User: An arginine on a helix of ribonuclease VapC, from Actinomycetota, meets two acidic side chains of a helical minibinder.

The target is: MTDGRALVVDTSAAIAVLTGEDGAEWLVRTLALADRRYISAASYVELGIVIESRLGPVGTGTAMRFTRDAEIDVVPVEPGVAERALEGWRRFGKGRHPAALNYADCFTYALAVESSLPILCVGNDFARTDVDVLSPD

The starting binder is: DEEEIDKILKIMFKQIKKKADKIAETYSFEDESDIDDDDDDDFDDEEEKEKVAFLFRAEVIRIFLKDLIKLMQ

A model of the two together, with the target as the first chain:
């Protein structure tokens, strides 16, 4: 396989790119080399909330422009995906497991499991689950 | 190829940082509140500088990523 890779984008990776913090260079490279990019609708909402909380009104629309221009498909949460997210919380959720997945993480996890794709992220939460992770070292 | 992409990325992120720092300095000089020196003005000034710098980095990185993705297609 000489094609690029498909991946699921977690909110943490999107924020790291947009803030230009350490690791952003690697994340941008990884996004650009991918063939297909997905983000759960739940993580998209979390991204928007984080940006607008930091920037106030001038941050409105930043999440939309980012996902559009990075060609990241926003994936709806269907009932089956919602059930997988709840199962992800049972196994890896905050207060239950060292991975400590929060609400939005559970939907990113569910999407990755359903699609058999790795998660592009920052931090160790998803690395402590059973899905493959793409993260800056 | 990937080696060329890595070189382009290093150059681009260095320029982003340099320009973001310059914007933060320019915004500080143009701030009318600088003449008052009080802590409320200083607090608002520093928060606003961070927002301006963040907006600049986010917009430049977004446009660069868009162009890079099109190049890789």
């Amino acid at each position: 396989m000489t094609d690029g890779r498909a991946l699921v984008v977690d909110t943490s990776a999107a924020i790291a790119v947009l803030t230009g913090e350490d690791g952003a260079e690697w994340l941008v490279r990884t996004l650009a080399l991918a063939d297909r990019r997905y983000i759960s609708a739940a993580s998209y909402v979390e991204l928007g909330i984080v940006i607008e909380s930091r920037l106030g009104p001038v941050g409105t629309g930043t999440a939309m422009r980012f996902t559009r221009d990075a060609e990241i498909d926003v994936v709806p949460v269907e009932p089956g995906v919602a059930e997988r997210a709840l199962e992800g919380w049972r196994r890896f959720g905050k207060g239950r497991h060292p991975a400590a997945l929060n609400y939005a993480d559970c939907f990113t996890y569910a999407l990755a499991v359903e699609s058999s794709l790795p998660i592009l992220c920052v931090g160790n939460d998803f690395a402590r689950t059973d899905v493959d992770v793409l993260s800056p070292d | 190829d990937e080696e060329e992409i890595d070189k382009i990325l290093k150059i681009m992120f260095k320029q982003i940082k340099k320009k973001a720092d310059k914007i933060a300095e320019t915004y500080s000089f143009e701030d009318e509140s600088d003449i008052d020196d009080d802590d409320d003005d200083d607090f608002d000034d520093e928060e606003e500088k961070e927002k301006v710098a963040f907006l600049f980095r986010a917009e430049v990185i977004r446009i660069f990523l868009k162009d890079l993705i099109k190049l890789m297609q």

How do they fit together?

Advisor: That is target Arg29, paired with Glu2 and Asp6 on the binder's first helix. The second helix covers a largely nonpolar target surface including Leu18, Val28 and Ala32. All structures and binding effects here come from computation, not experiment.

User: What would you expect from p.Ile69Met in the binder?

Advisor: Expect much weaker binding. Binder Ile69 nestles among target Ala32, Arg37, Ala70 and Glu71, whereas the methionine variant cannot be placed reliably. A rigid, branched side chain may fit better.

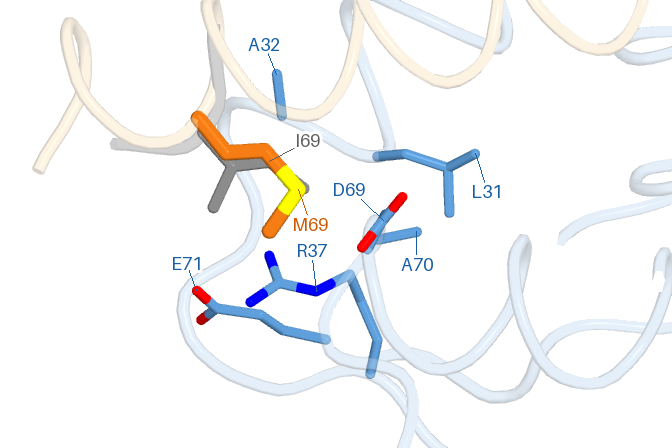
Mutation p.Ile69Met near target Ala32, Arg37 and Glu71, with the old side chain gray, the new orange and target residues blue. Only one of the repeated predictions is pictured each time, with dashes for its possible hydrogen bonds; the discussion ignores those that don't recur across predictions.

User: Is p.Phe54Val a stronger or weaker binder than the start?

Advisor: Neither, it is predicted about on par. Valine keeps target Thr19 and Leu55 but loses Leu18, while binder Glu59 gains a possibly compensating hydrogen bond to target Thr62. The start remains the working design.

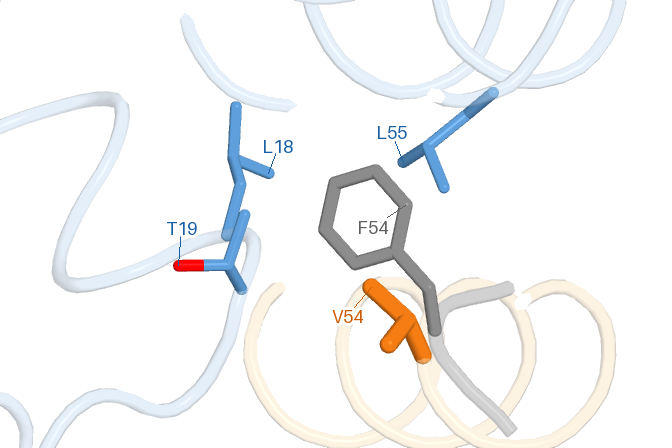
Mutation p.Phe54Val beside target Leu18, Thr19 and Leu55.

User: Summarise the consequence of p.Lys17Arg.

Advisor: Enhanced predicted binding. The lysine has no lasting contact, but arginine hydrogen-bonds to the target's Gly20 backbone and forms a salt bridge with its Glu25. Its broad guanidinium group probably serves both at once. This becomes the working design.

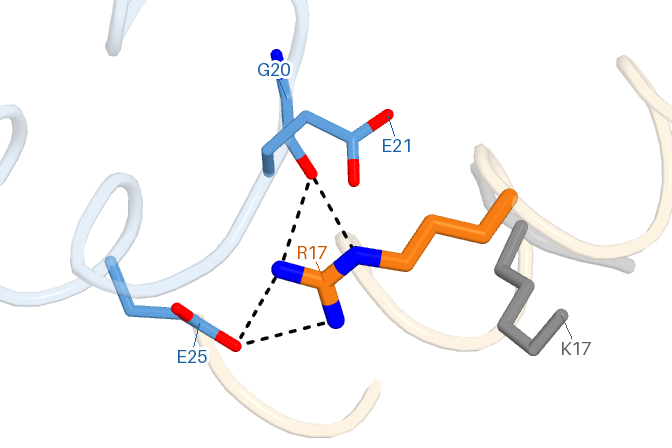
Mutation p.Lys17Arg with target Gly20, Glu21 and Glu25.

User: What's the effect of p.Leu55Asn?

Advisor: Neutral, as modelled. Asparagine still touches the target's Leu55 but loses its Val58, suggesting that contact is dispensable. The mutation is not kept.

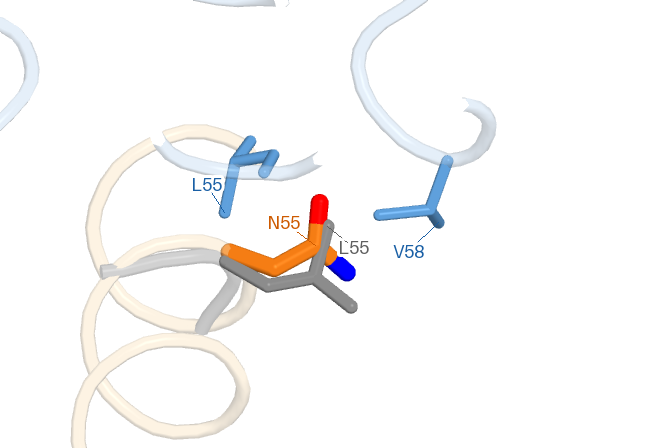
Mutation p.Leu55Asn beside target Leu55 and Val58.

User: Would p.Phe13Val/p.Ile61Glu help or hurt the binder's grip?

Advisor: It is predicted to hurt greatly. Binder Phe13 normally lies against target Gly20, Ala24, Glu25 and Val28, and binder Ile61 against target Val17. No dependable complex emerges, perhaps from losing the ring, burying a charge, or both.

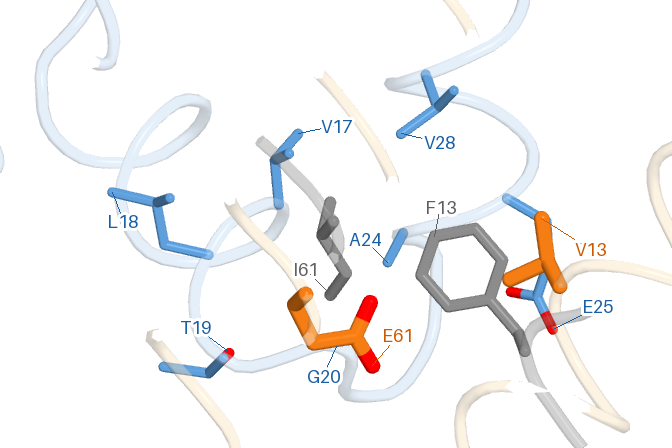
Variant p.Phe13Val/p.Ile61Glu laid onto the earlier pose, near target Val17, Ala24 and Val28.

User: What would you expect from p.Ile69Met with binder Arg17 present?

Advisor: Expect much weaker binding again. Methionine loses target Ala70, and binder Leu65 loses target Leu31 and Phe66, so the altered shape seems to unsettle neighbouring packing.

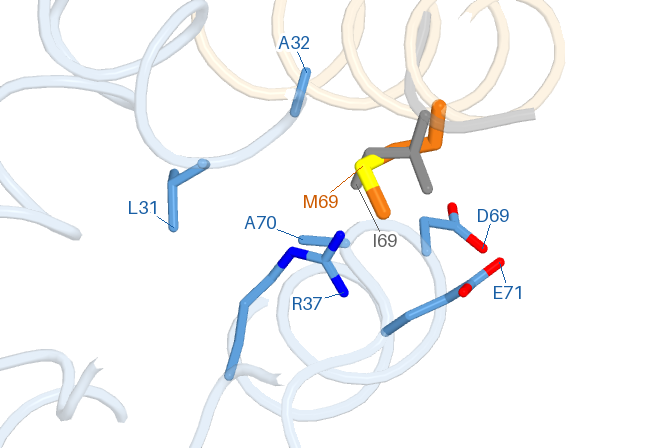
Mutation p.Ile69Met among target Leu31, Ala32, Arg37 and Ala70.

User: Is p.Arg17Ser/p.Phe54Leu stronger or weaker than the working design?

Advisor: Weaker, by prediction. Serine gives up target Gly20 and Glu25, and leucine loses target Leu18 and Arg54. The earlier single mutations point toward the missing arginine, though this pair cannot establish that.

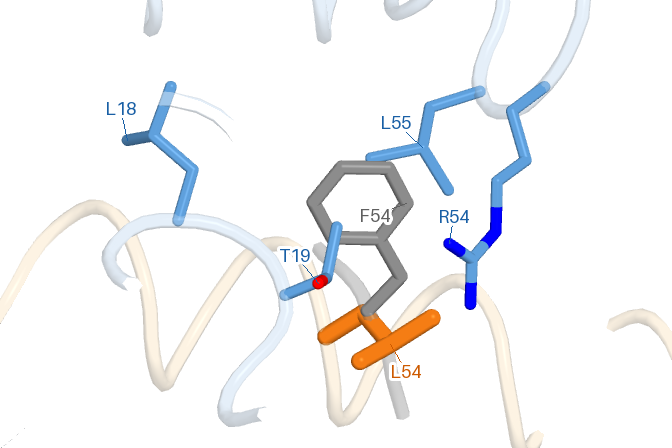
Mutation p.Phe54Leu with target Leu18, Thr19, Arg54 and Leu55.

User: Summarise what p.Phe13Val/p.Gln73Leu does.

Advisor: Greatly reduced predicted binding, with no trustworthy placement. The binder loses both its Phe13 ring and the glutamine that hydrogen-bonds to target Glu71. Suspicion falls on the valine again, but it is not isolated.

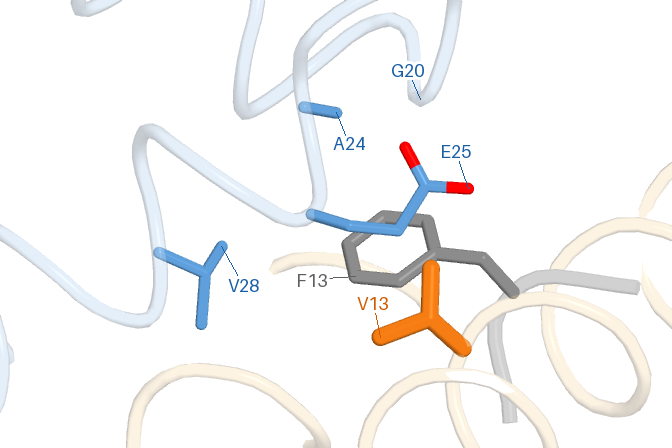
Mutation p.Phe13Val near target Gly20, Ala24, Glu25 and Val28.

User: What's the effect of p.Lys66Asn?

Advisor: Neutral, as computed. Like lysine, asparagine rests against target Asp69. It adds a hydrogen bond to that residue's backbone without evident benefit, so lysine stays.

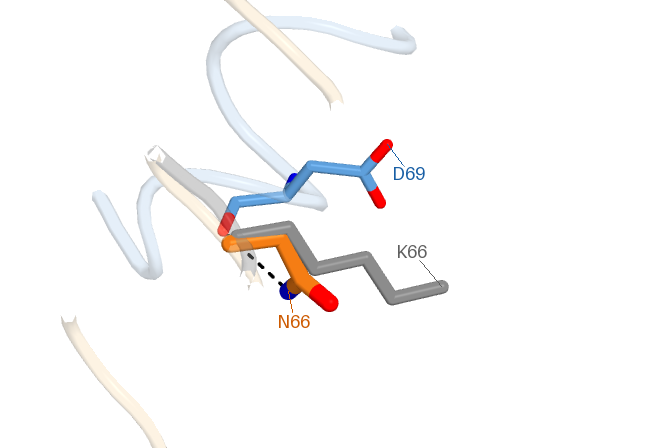
Mutation p.Lys66Asn beside target Asp69.

User: Would p.Glu2Ala/p.Lys51Ser tighten or loosen the grip?

Advisor: It is expected to loosen it. Alanine cannot keep the salt bridge to target Arg29, while serine trades packing against target Arg54 and Leu55 for a hydrogen bond to the Arg54 backbone. Either could be responsible.

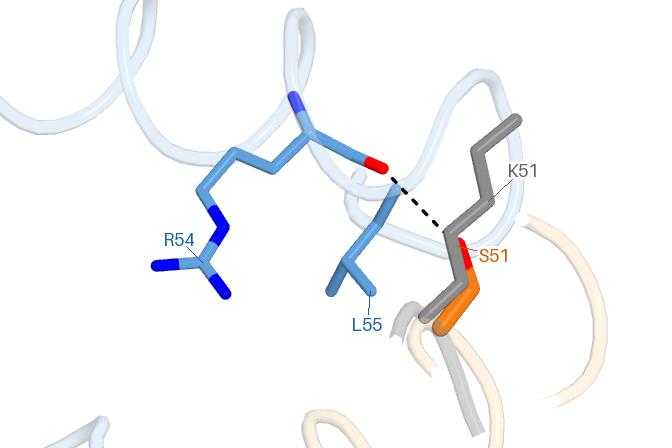
Mutation p.Lys51Ser with target Arg54 and Leu55.

User: What would you expect from p.Ala58Tyr/p.Lys66Tyr?

Advisor: Expect far weaker binding, and no settled arrangement. Binder Ala58 sits close enough to target Leu18 for their backbones to hydrogen-bond, so tyrosine probably lacks room. The other tyrosine, replacing the lysine beside target Asp69, may contribute.

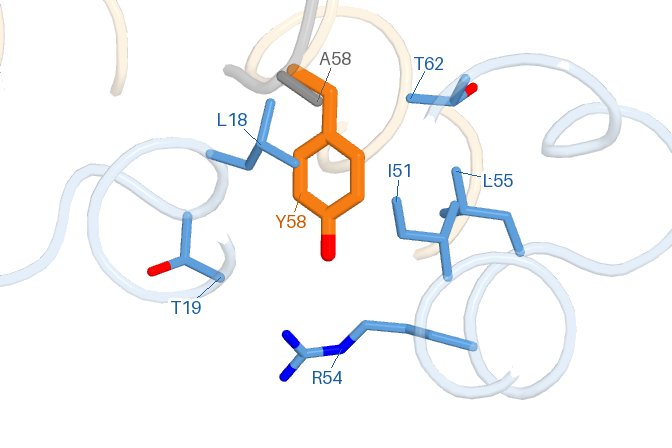
Mutation p.Ala58Tyr among target Leu18, Ile51, Leu55 and Thr62.

User: Is p.Leu9Arg stronger or weaker?

Advisor: Much weaker, in the prediction. Binder Leu9 lies along target Glu25 and Arg29, and the variant finds no convincing fit. A positive charge here may repel that arginine and spoil nonpolar packing.

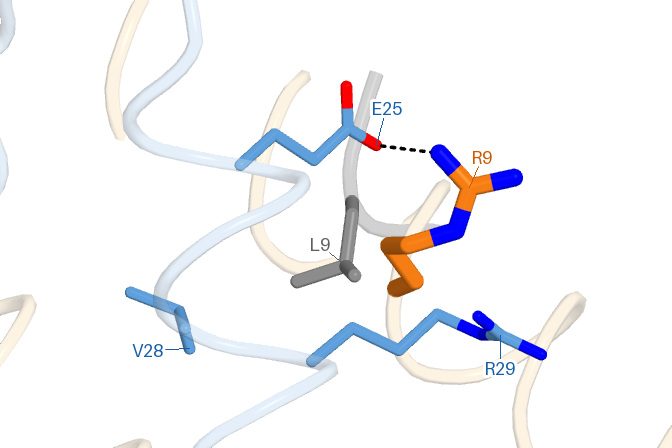
Mutation p.Leu9Arg near target Glu25, Val28 and Arg29.

User: Summarise the consequence of p.Leu68Val.

Advisor: Sharply reduced computed binding. Leucine rests on target Ala32, which the shorter valine only grazes. The distant salt bridge from binder Arg17 to target Glu25 also disappears, suggesting that the binder sits differently.

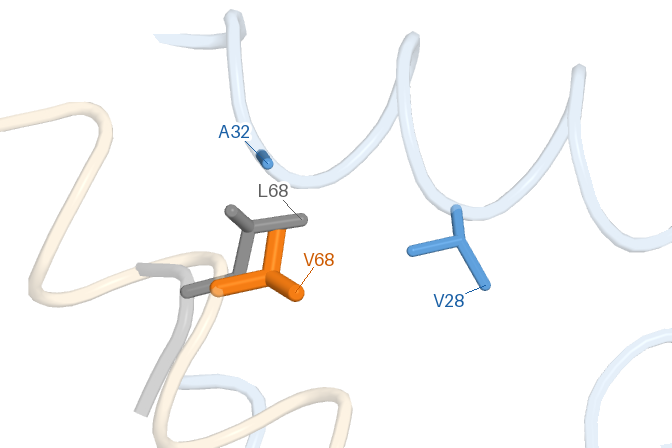
Mutation p.Leu68Val beside target Val28 and Ala32.

User: What's the effect of p.Phe64Trp?

Advisor: Negative, as predicted. Phenylalanine touches target Val28, whereas tryptophan holds no consistent contact, perhaps because its larger ring cannot use the same space.

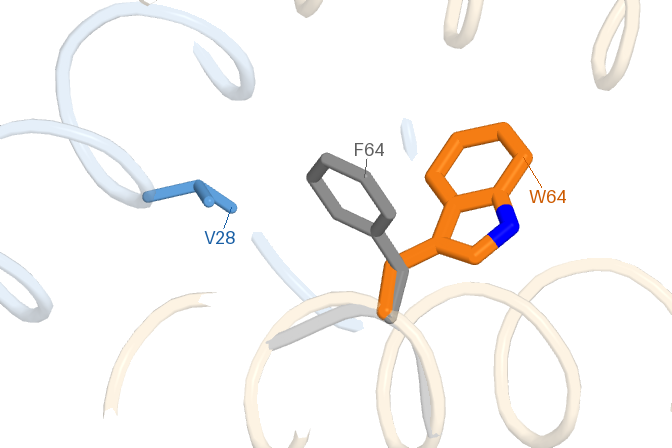
Mutation p.Phe64Trp near target Val28.

User: Would p.Glu2Gln/p.Arg62Trp help or hurt?

Advisor: It is predicted to hurt badly, leaving the bound position uncertain. The charges that pair with target Arg29 and Asp69 both go. Binder Arg62 also sits near target Arg65 and Arg68, but any relief from that repulsion seems insufficient.

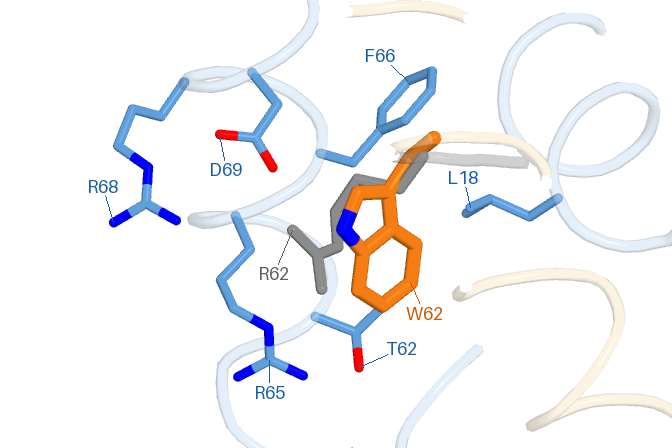
Mutation p.Arg62Trp among target Arg65, Phe66, Arg68 and Asp69.

User: What would you expect from p.Phe13Trp/p.Arg57Lys?

Advisor: Expect weaker binding. Tryptophan keeps phenylalanine's partners, but lysine loses the hydrogen bond to the target's Thr19 backbone and the salt bridge to its Glu21. Binder Arg17 also loses its bridge to target Glu25, and either mutation could cause that.

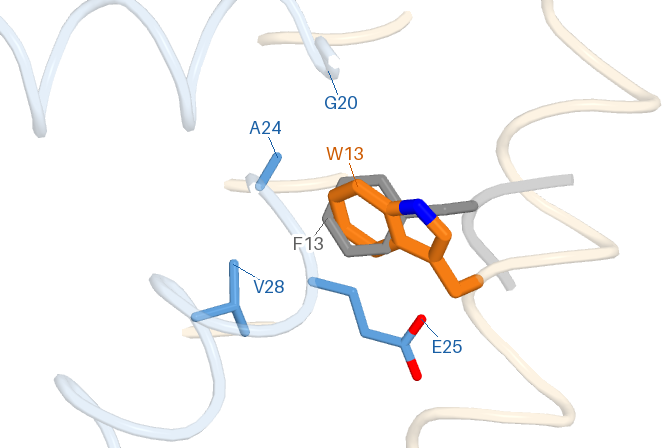
Mutation p.Phe13Trp with target Gly20, Ala24, Glu25 and Val28.

User: Is p.Lys66Thr/p.Gln73Tyr stronger or weaker?

Advisor: Far weaker, as modelled, with no reliable docking. The original residues contact target Asp69 and Glu71. Since binder position 66 tolerates asparagine, losing the glutamine's hydrogen bond is a plausible cause, though threonine also suits helices poorly.

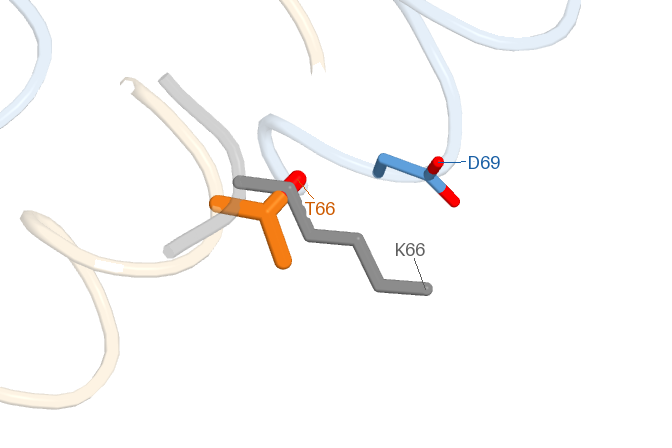
Mutation p.Lys66Thr beside target Asp69.

User: Summarise what p.Leu9Ile/p.Phe56Tyr does.

Advisor: Enhanced predicted binding, so both mutations join the working design. Isoleucine keeps leucine's contacts with target Glu25 and Arg29, and neither ring at binder position 56 steadily touches the target. Binder Leu65 gains target Ala32, while binder Arg57 loses target Glu21. These contacts do not clearly explain the gain.

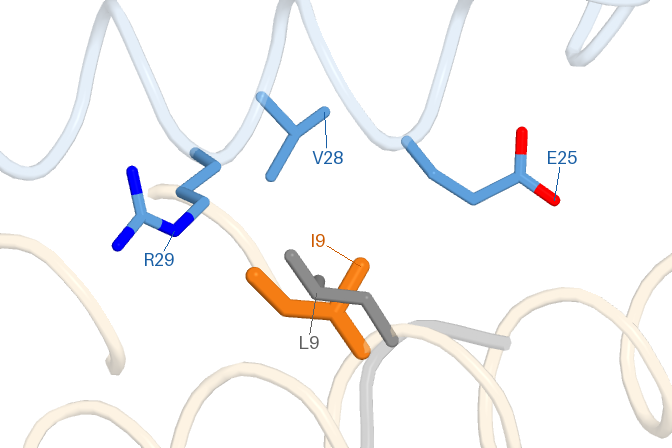
Mutation p.Leu9Ile near target Glu25, Val28 and Arg29.

User: What's the effect of p.Ala58Val/p.Leu68Phe?

Advisor: Negative, and strongly so in the prediction. Phenylalanine reaches target Val28 as well as Ala32, but valine loses the backbone hydrogen bond with target Leu18. Extra bulk at either position may push the helix away.

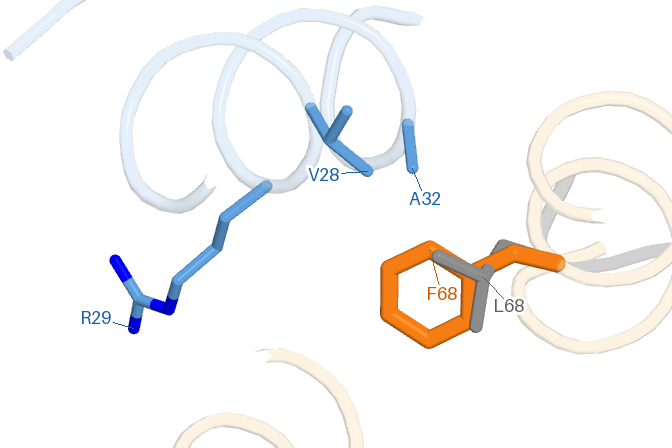
Mutation p.Leu68Phe with target Val28, Arg29 and Ala32.

User: Which design comes out best?

Advisor: The one carrying p.Leu9Ile/p.Lys17Arg/p.Phe56Tyr, which has a confidently modelled interface and is predicted to bind far better than the start.

Its sequence is: DEEEIDKIIKIMFKQIRKKADKIAETYSFEDESDIDDDDDDDFDDEEEKEKVAFLYRAEVIRIFLKDLIKLMQ

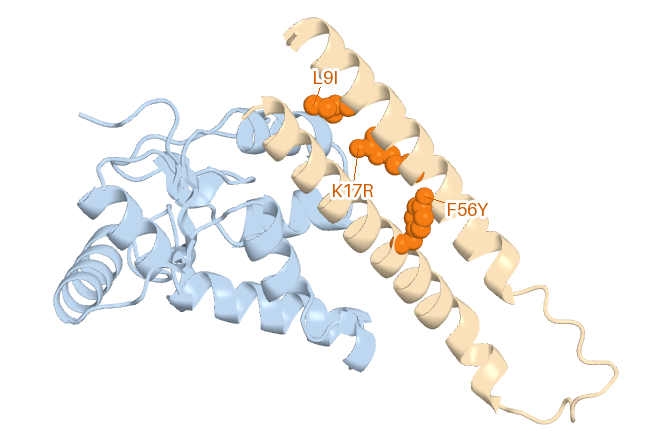
The final complex, with the target pale blue, the binder pale orange and the mutated side chains as orange spheres.

User: What does this target want from a binder?

Advisor: On the binder's first helix, the predictions favor arginine at 17, reaching the target's Gly20 loop and Glu25, and an aliphatic residue at 9. On the second, they favor closely fitted Phe64, Leu68 and Ile69 over target Val28 and Ala32, where even conservative swaps lower predicted binding.

Paired mutations give less certain support for binder Phe13, a small Ala58, and polar partners at Glu2, Arg57, Arg62 and Gln73. Binder Tyr56 is favored only in combination with Ile9, its separate effect being unknown. Binder positions 54, 55 and 66 each tolerate a smaller side chain.

In the binder, the predictions argue against positive charge at 9, losing the ring at 13, adding bulk at 58 or 64, shortening 68 and putting methionine at 69.